Student: The target is a DUF600 family protein from Pseudoalteromonas: MREENRQVPQQLGQYLYQQIKEPWSEARLVLDYHDDNMPRCSAFYYDTSTPKQAHVIPVSDEISVLFLSLFENATANQEENWQKAIFSVQRSGQFSLNFETTENED

The starting binder is a nanobody, numbered sequentially: EVKLVESGGGLVQPGGSLRLSCAASGFPVSTYLMGWYRQTPGKQRDLVADIRPEGRTIYGDSVKGRFTISRDNTKNTVYLQMNSLKPEDTAVYYCAALNFRDLGQMYWGQGTQVTVSS

Modelled complex:
Amino acid sequence: MREENRQVPQQLGQYLYQQIKEPWSEARLVLDYHDDNMPRCSAFYYDTSTPKQAHVIPVSDEISVLFLSLFENATANQEENWQKAIFSVQRSGQFSLNFETTENED
Amino acid sequence: EVKLVESGGGLVQPGGSLRLSCAASGFPVSTYLMGWYRQTPGKQRDLVADIRPEGRTIYGDSVKGRFTISRDNTKNTVYLQMNSLKPEDTAVYYCAALNFRDLGQMYWGQGTQVTVSS
């Protein structure tokens, strides 16, 4: 269980890093787990030239399944109604994984 | 233990060439993202070039067409061929390594000085 969770962040980070073909600062993968149980996964990065402008990264079905599995495993024993997950990776390889409820949308 | 040792820096005239080497130990260079960064005083380290495990490369805009990153897996070494050098290329050049199986840590060498001056 733990080993599988550690490998998924590495796979997500590697995917994001491999998709970007220019100098960049941060990439994000976002999972929206909406009411109709139709999760939606999106990704983007910020380059170093236009740091306020997000550039779309295509998200494969395989990556979406991996990120959904990480979300479900990480939240399985929690009573919170998590609706969103944000995986963020810096060019240095530093990453974070944050979860949000509808109350945290503010 | 991951270790990166740079060599090949020096003083060169504008228009000249240098080849930097980064000898790696503790891991196969073919499985890491290997890269070269450079830093001038008072500025952040900038990406010069990287080479990914599958062989794809990225170059910073200011060095495209002049610099080439490559690796030799049998010698466990990464190279940066720098041609048509300009005074603006003067910096300390660092080799860097990132293992996606252990995100959160980028390894750095000690750096090698490159000076482009007439």

Tutor: Every structure and outcome we discuss is a computed prediction, unverified by measurement.

Student: What happens to binding if we go with R56->E/L98->I, in the binder's CDR2 and CDR3 loops respectively?

Tutor: The starting binder has no reliable placement on the target, so its contacts are unknown. Predicted binding gets weaker. The variant can't be placed reliably either, which leaves the loss unexplained.

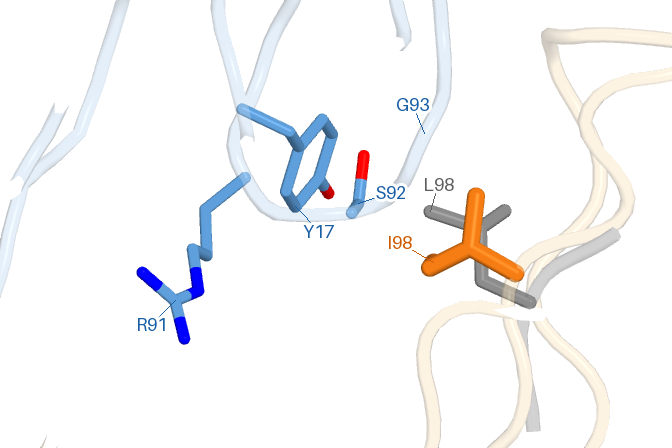
Binder swap L98->I, with the old side chain gray, the new one orange, and target Y17, R91, S92 and G93 blue. Here and below, any dashes link polar atoms that lie close in one sampled model; the description keeps to bonds found in a majority of the models.

Student: Is the E54->I/L98->V variant, again changing CDR2 and CDR3, a stronger binder?

Tutor: No, it's predicted to be weaker than the start. Its position is uncertain too, and neither swap can be singled out.

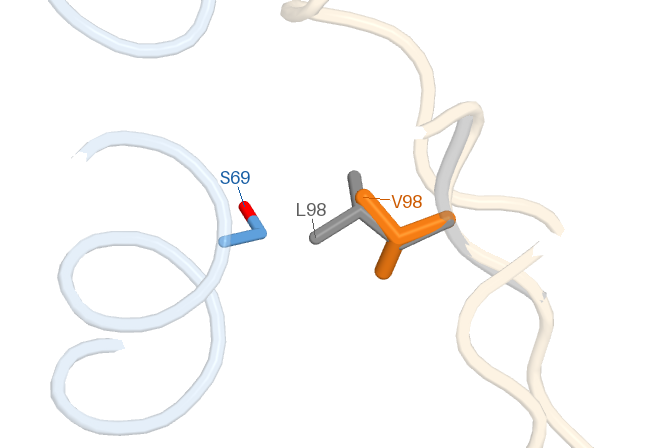
L98->V near target S69, with the old binder laid onto the new pose.

Student: If R52->G/D102->E went into those same two loops, would the complex be more or less stable?

Tutor: Less stable, as modelled. Glycine removes a long, charged side chain and glutamate lengthens an acidic one, but there are no trustworthy contacts to show which matters.

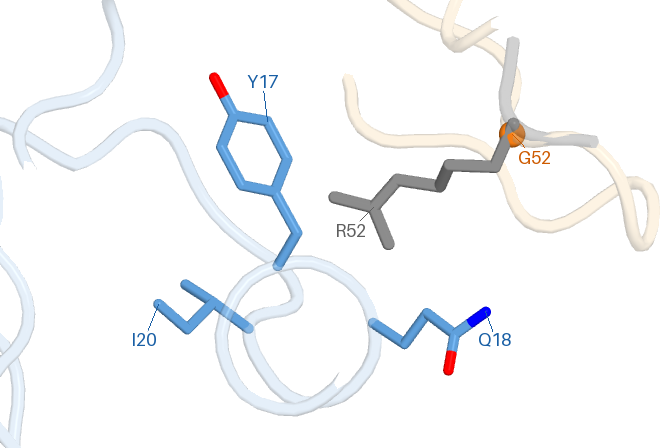
R52->G with target Y17, Q18 and I20.

Student: What happens to affinity when D50->N/L98->W is introduced?

Tutor: Predicted affinity falls. CDR2 loses a negative charge and CDR3 gains a bulky ring, though without a settled pose the cause stays open.

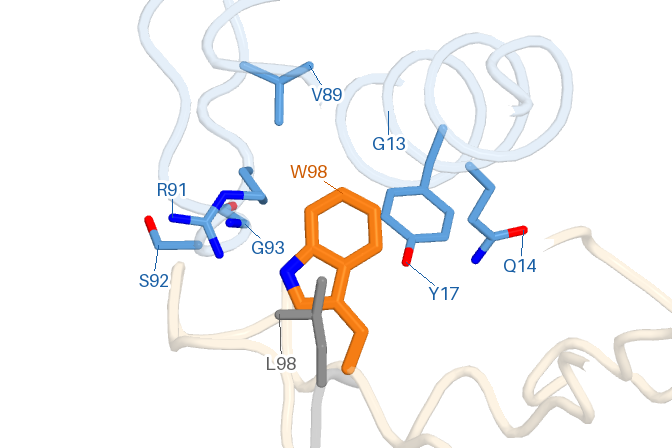
L98->W with target residues including Y17, S92 and G93.

Student: What would you expect from L103->N alone, in CDR3?

Tutor: Expect weaker binding, so the start remains the running best. This position may prefer leucine's hydrophobic side chain to a polar amide, but there is still no dependable pose to check that against.

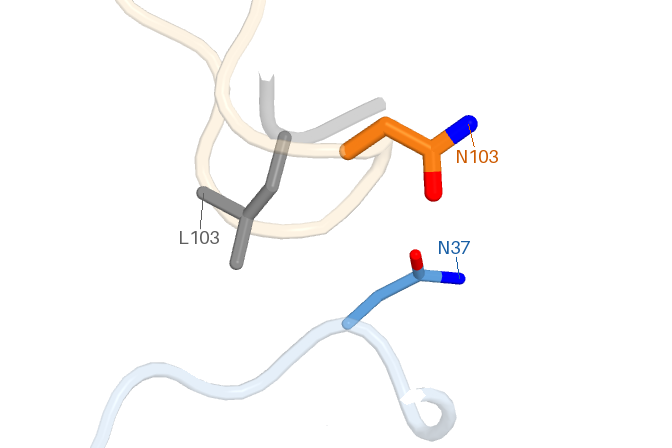
L103->N near target N37, with the old binder laid onto the new pose.

Student: After F100->L, also in CDR3, does binding go down?

Tutor: No, predicted binding rises sharply, and this becomes the running best. The binder now takes a well-defined position, with its L100 against Y17 on a target helix. Perhaps the rigid phenylalanine ring fits poorly there, while a less bulky hydrophobic chain lets the loop settle.

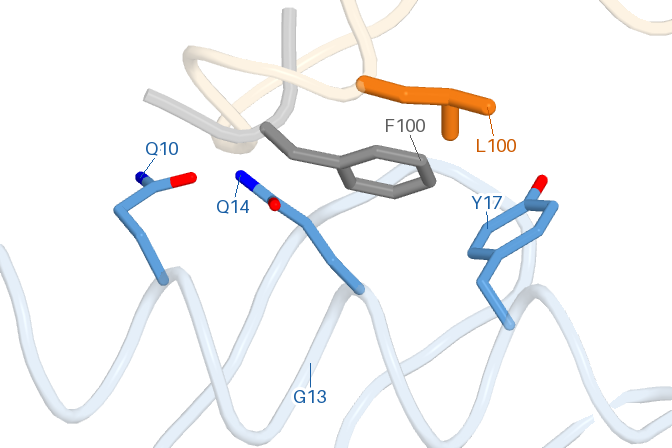
F100->L with target Q10, G13, Q14 and Y17.

Student: What happens to binding if we add L103->T?

Tutor: In the running best, L103 nestles against target Q10, G13, G93 and F95, where helix meets strands, and its backbone hydrogen-bonds to Q10. With threonine, predicted binding gets much weaker, and the pose becomes uncertain. A short, partly polar side chain probably can't fill the space that leucine occupies over the two target glycines.

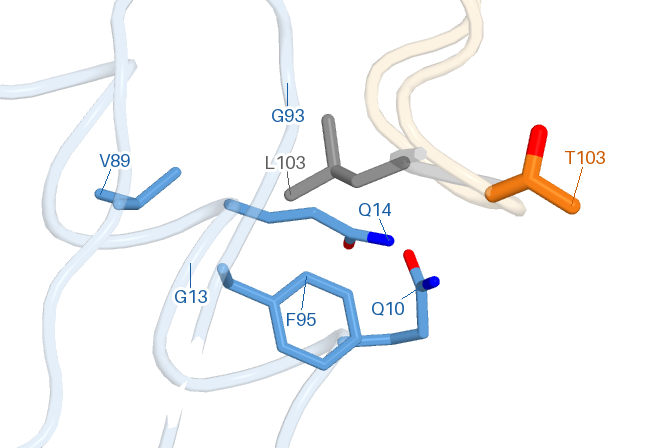
L103->T laid onto the earlier pose, with target Q10, G13, G93 and F95.

Student: Is the R101->H variant a stronger binder?

Tutor: R101, in CDR3, only grazes target Q10 and Q14. The variant is predicted to bind about as well, so the running best keeps arginine. Histidine brushes the same two residues, which suggests that neither side chain contributes much.

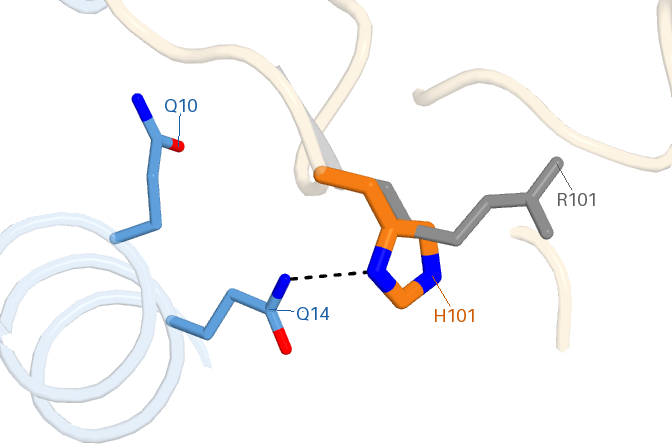
R101->H with target Q10 and Q14.

Student: If I58->Y/L98->S went in, would the complex be more or less stable?

Tutor: I58, in CDR2, rests on the target loop at K21, E22 and P23, while L98 lies against target Y17, S92 and G93. The modelled complex is far less stable, with no clear pose. Tyrosine may crowd the loop, or serine may leave a gap where leucine sits; this step can't separate the two.

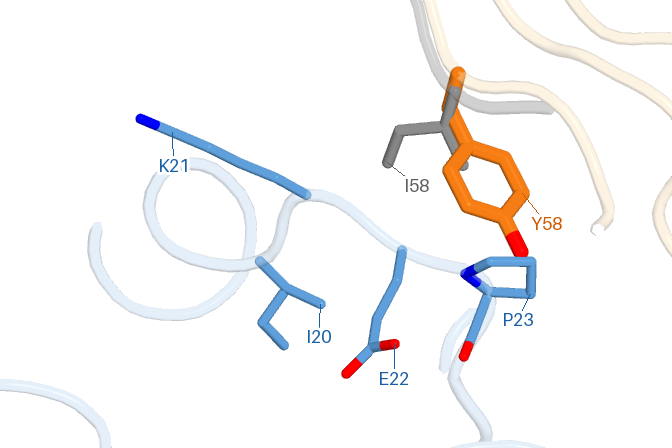
I58->Y laid onto the earlier pose, with target I20, K21, E22 and P23.

Student: What happens to affinity with Y59->F/L103->F?

Tutor: Y59, in CDR2, just reaches target P23, and L103 sits in its niche by target G13 and F95. Predicted affinity falls steeply, and the placement becomes unreliable. Given the other swaps at 103, I suspect the ring is the wrong shape for that niche, although Y59->F may contribute.

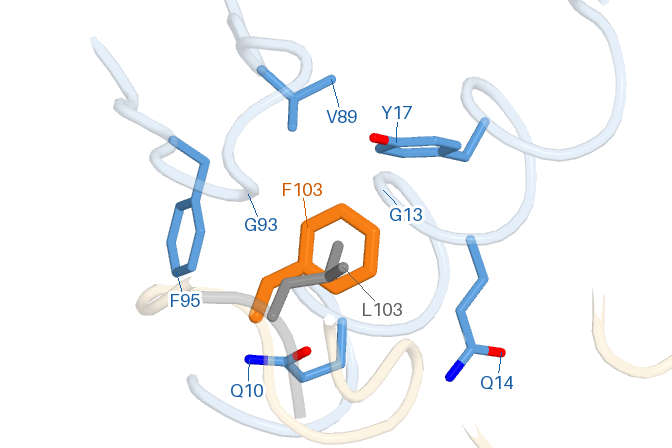
L103->F with target residues including Q10, G13, G93 and F95.

Student: What would you expect if R56->Y were applied?

Tutor: R56 holds its positive charge close to that of target K21. Expect stronger binding; this is the new running best. Y56 lies against K21, plausibly replacing repulsion with contact between a ring and lysine's hydrocarbon stem. Elsewhere, binder R52 gains a hydrogen bond to the backbone of target Q18, though it also nears K21's charge, and the backbone of binder R101 bonds to target Q14.

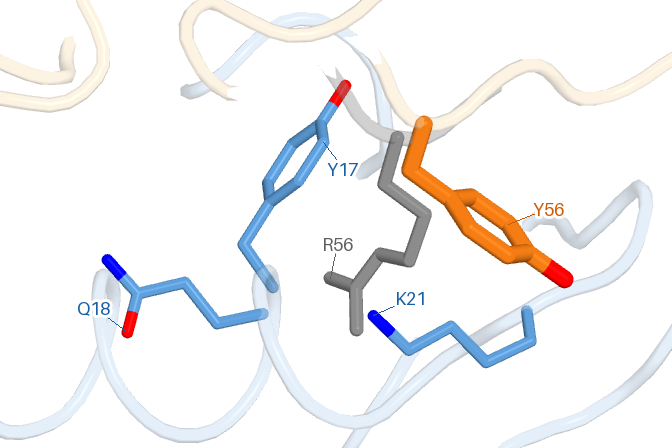
R56->Y with target Y17, Q18 and K21.

Student: After L100->M/D102->R in CDR3, does binding go down?

Tutor: L100 contacts target Y17 and hydrogen-bonds through its backbone to target Q14, while D102 only skims Q10 and Q14. Predicted binding goes up instead, and both swaps join the running best. M100 keeps the Y17 contact without the Q14 bond, R102 stays just as peripheral, and binder framework residue Y37 loses its packing against target R91. These contacts don't explain the gain, and neither swap can take the credit alone.

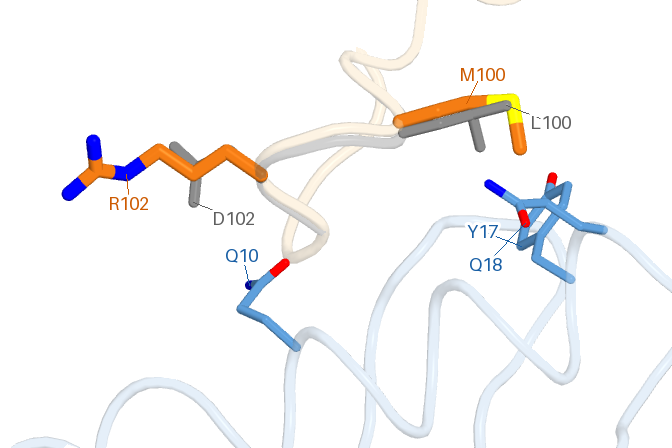
L100->M/D102->R with target Q10, Y17 and Q18.

Student: What happens to binding if we go with R101->H/L103->V?

Tutor: The backbones of R101 and L103 bond to target Q14 and Q10 respectively, and L103 now touches target G13, Q14, G93 and F95. Computed binding gets much weaker, and the pose is no longer clear. Since R101->H makes little difference in an earlier design, valine is the likelier cause, perhaps because it lacks leucine's reach.

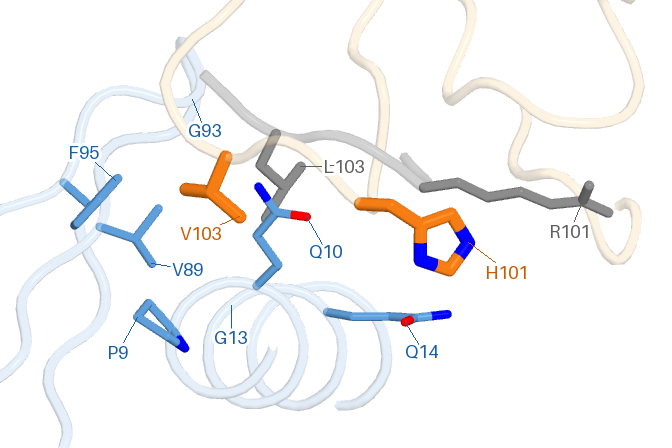
R101->H/L103->V with target Q10, G13, Q14, G93 and F95.

Student: Is the R52->Y variant a stronger binder?

Tutor: R52, in CDR2, hydrogen-bonds to the target backbone at Y17, Q18 and I20, despite the nearby charge of K21. The variant is predicted to be a far weaker binder, and can't be placed with confidence. Arginine can donate hydrogen bonds to several carbonyls at the end of a helix, which tyrosine's single hydroxyl probably can't match.

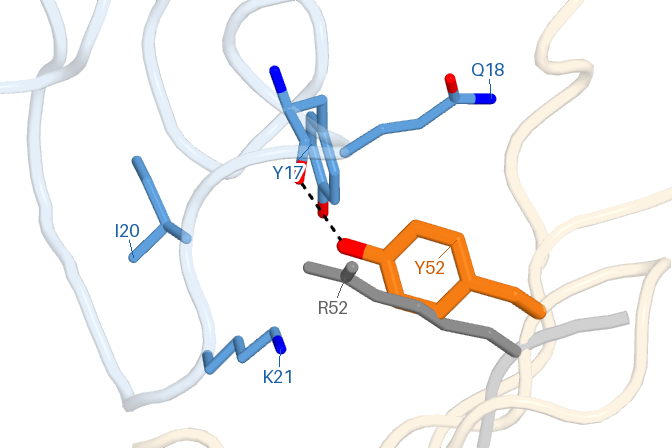
R52->Y with target Y17, Q18, I20 and K21.

Student: If R52->Y/Y56->F went in together, would the complex be more or less stable?

Tutor: R52 starts with those same bonds, and Y56 leans on target K21. The prediction is a much less stable complex. F56 keeps the K21 contact, and Y52 lies against target Y17, but of the three backbone bonds only the one to Y17 remains. Binder D50 gains a salt bridge to target R91, while binder Y37 loses its hydrogen bond to R91 and L98 loses contact with target S92. R52->Y alone gives a large drop, so it could account for this one.

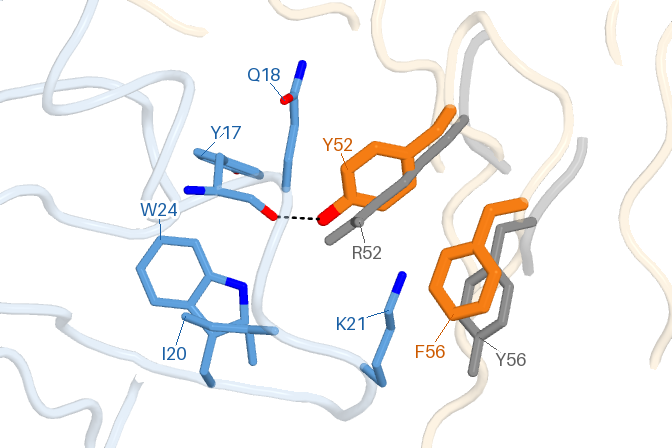
R52->Y/Y56->F with target Y17, Q18, I20, K21 and W24.

Student: What happens to affinity when R101->T is introduced?

Tutor: R101 bonds to target Q14 through its own backbone. Predicted affinity holds steady, and the running best is unchanged. T101 makes the same bond, and binder Y37 regains its packing on target R91. A main-chain bond needs no particular side chain, which likely explains the tolerance.

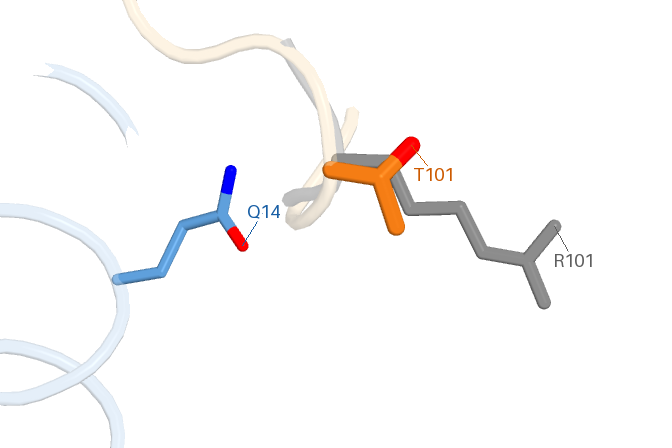
R101->T with target Q14.

Student: What would you expect from L98->Q/R101->Q?

Tutor: L98 sits against target Y17, S92 and G93, and R101 has its backbone bond to Q14. Expect much weaker binding, so neither swap is kept. Q101 preserves that bond, while Q98 touches Y17 and hydrogen-bonds to it and to the S92 backbone. Binder D50 gains a salt bridge to target R91, but L103 trades target F95 for Y17, and binder M106 loses its backbone pairing with S92. As 101 tolerates other swaps, the likelier cause is a polar Q98 unsettling CDR3. New hydrogen bonds need not repay the cost of taking an amide out of water.

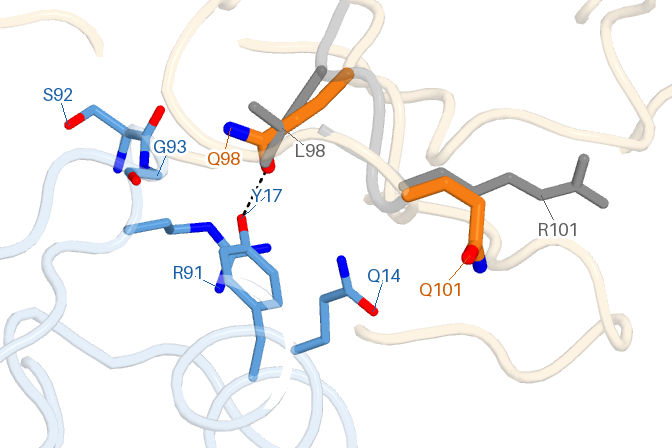
L98->Q/R101->Q with target Q14, Y17, R91, S92 and G93.

Student: Which design comes out best overall?

Tutor: The one carrying R56->Y/F100->M/D102->R, which is predicted to bind far better than the start and has a confidently modelled interface: EVKLVESGGGLVQPGGSLRLSCAASGFPVSTYLMGWYRQTPGKQRDLVADIRPEGYTIYGDSVKGRFTISRDNTKNTVYLQMNSLKPEDTAVYYCAALNMRRLGQMYWGQGTQVTVSS

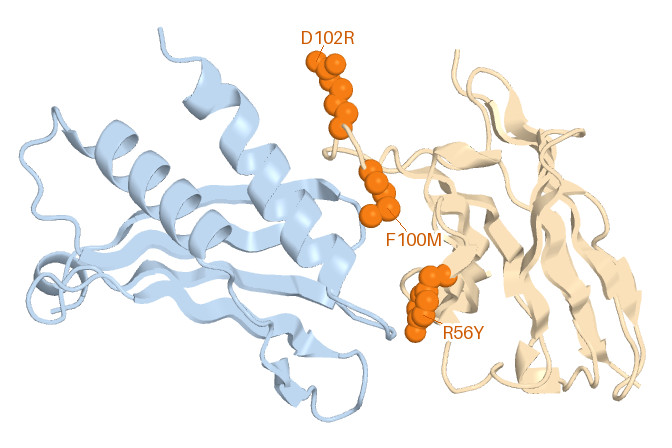
The whole final complex, with the target pale blue, the binder pale orange, and side chains that differ from the start as orange spheres.

Student: So what does this target want from a binder?

Tutor: The predictions favor hydrophobic, non-aromatic side chains around target Y17, supplied by binder L33 in CDR1, L98, and methionine or leucine at 100. They also favor leucine at 103, against target G13, Q14, G93 and F95. Alongside it, binder G104 and M106 pair backbone to backbone with target G93 and S92.

In CDR2, they favor arginine at 52 to bond with the target backbone and tyrosine at 56 against target K21, with I58 covering the loop from K21 to P23. From the framework, Y37 hydrogen-bonds to target R91, and L47 rests on P23 and R91. Binder position 101 accepts histidine or threonine, and 102 makes little contact.

They argue against phenylalanine at 100, tyrosine at 52, a positive charge at 56, and shorter, polar or aromatic replacements for L103. Every variant replacing L98 also fares worse, though always with a second swap, so keeping that leucine is a prudent but less certain choice.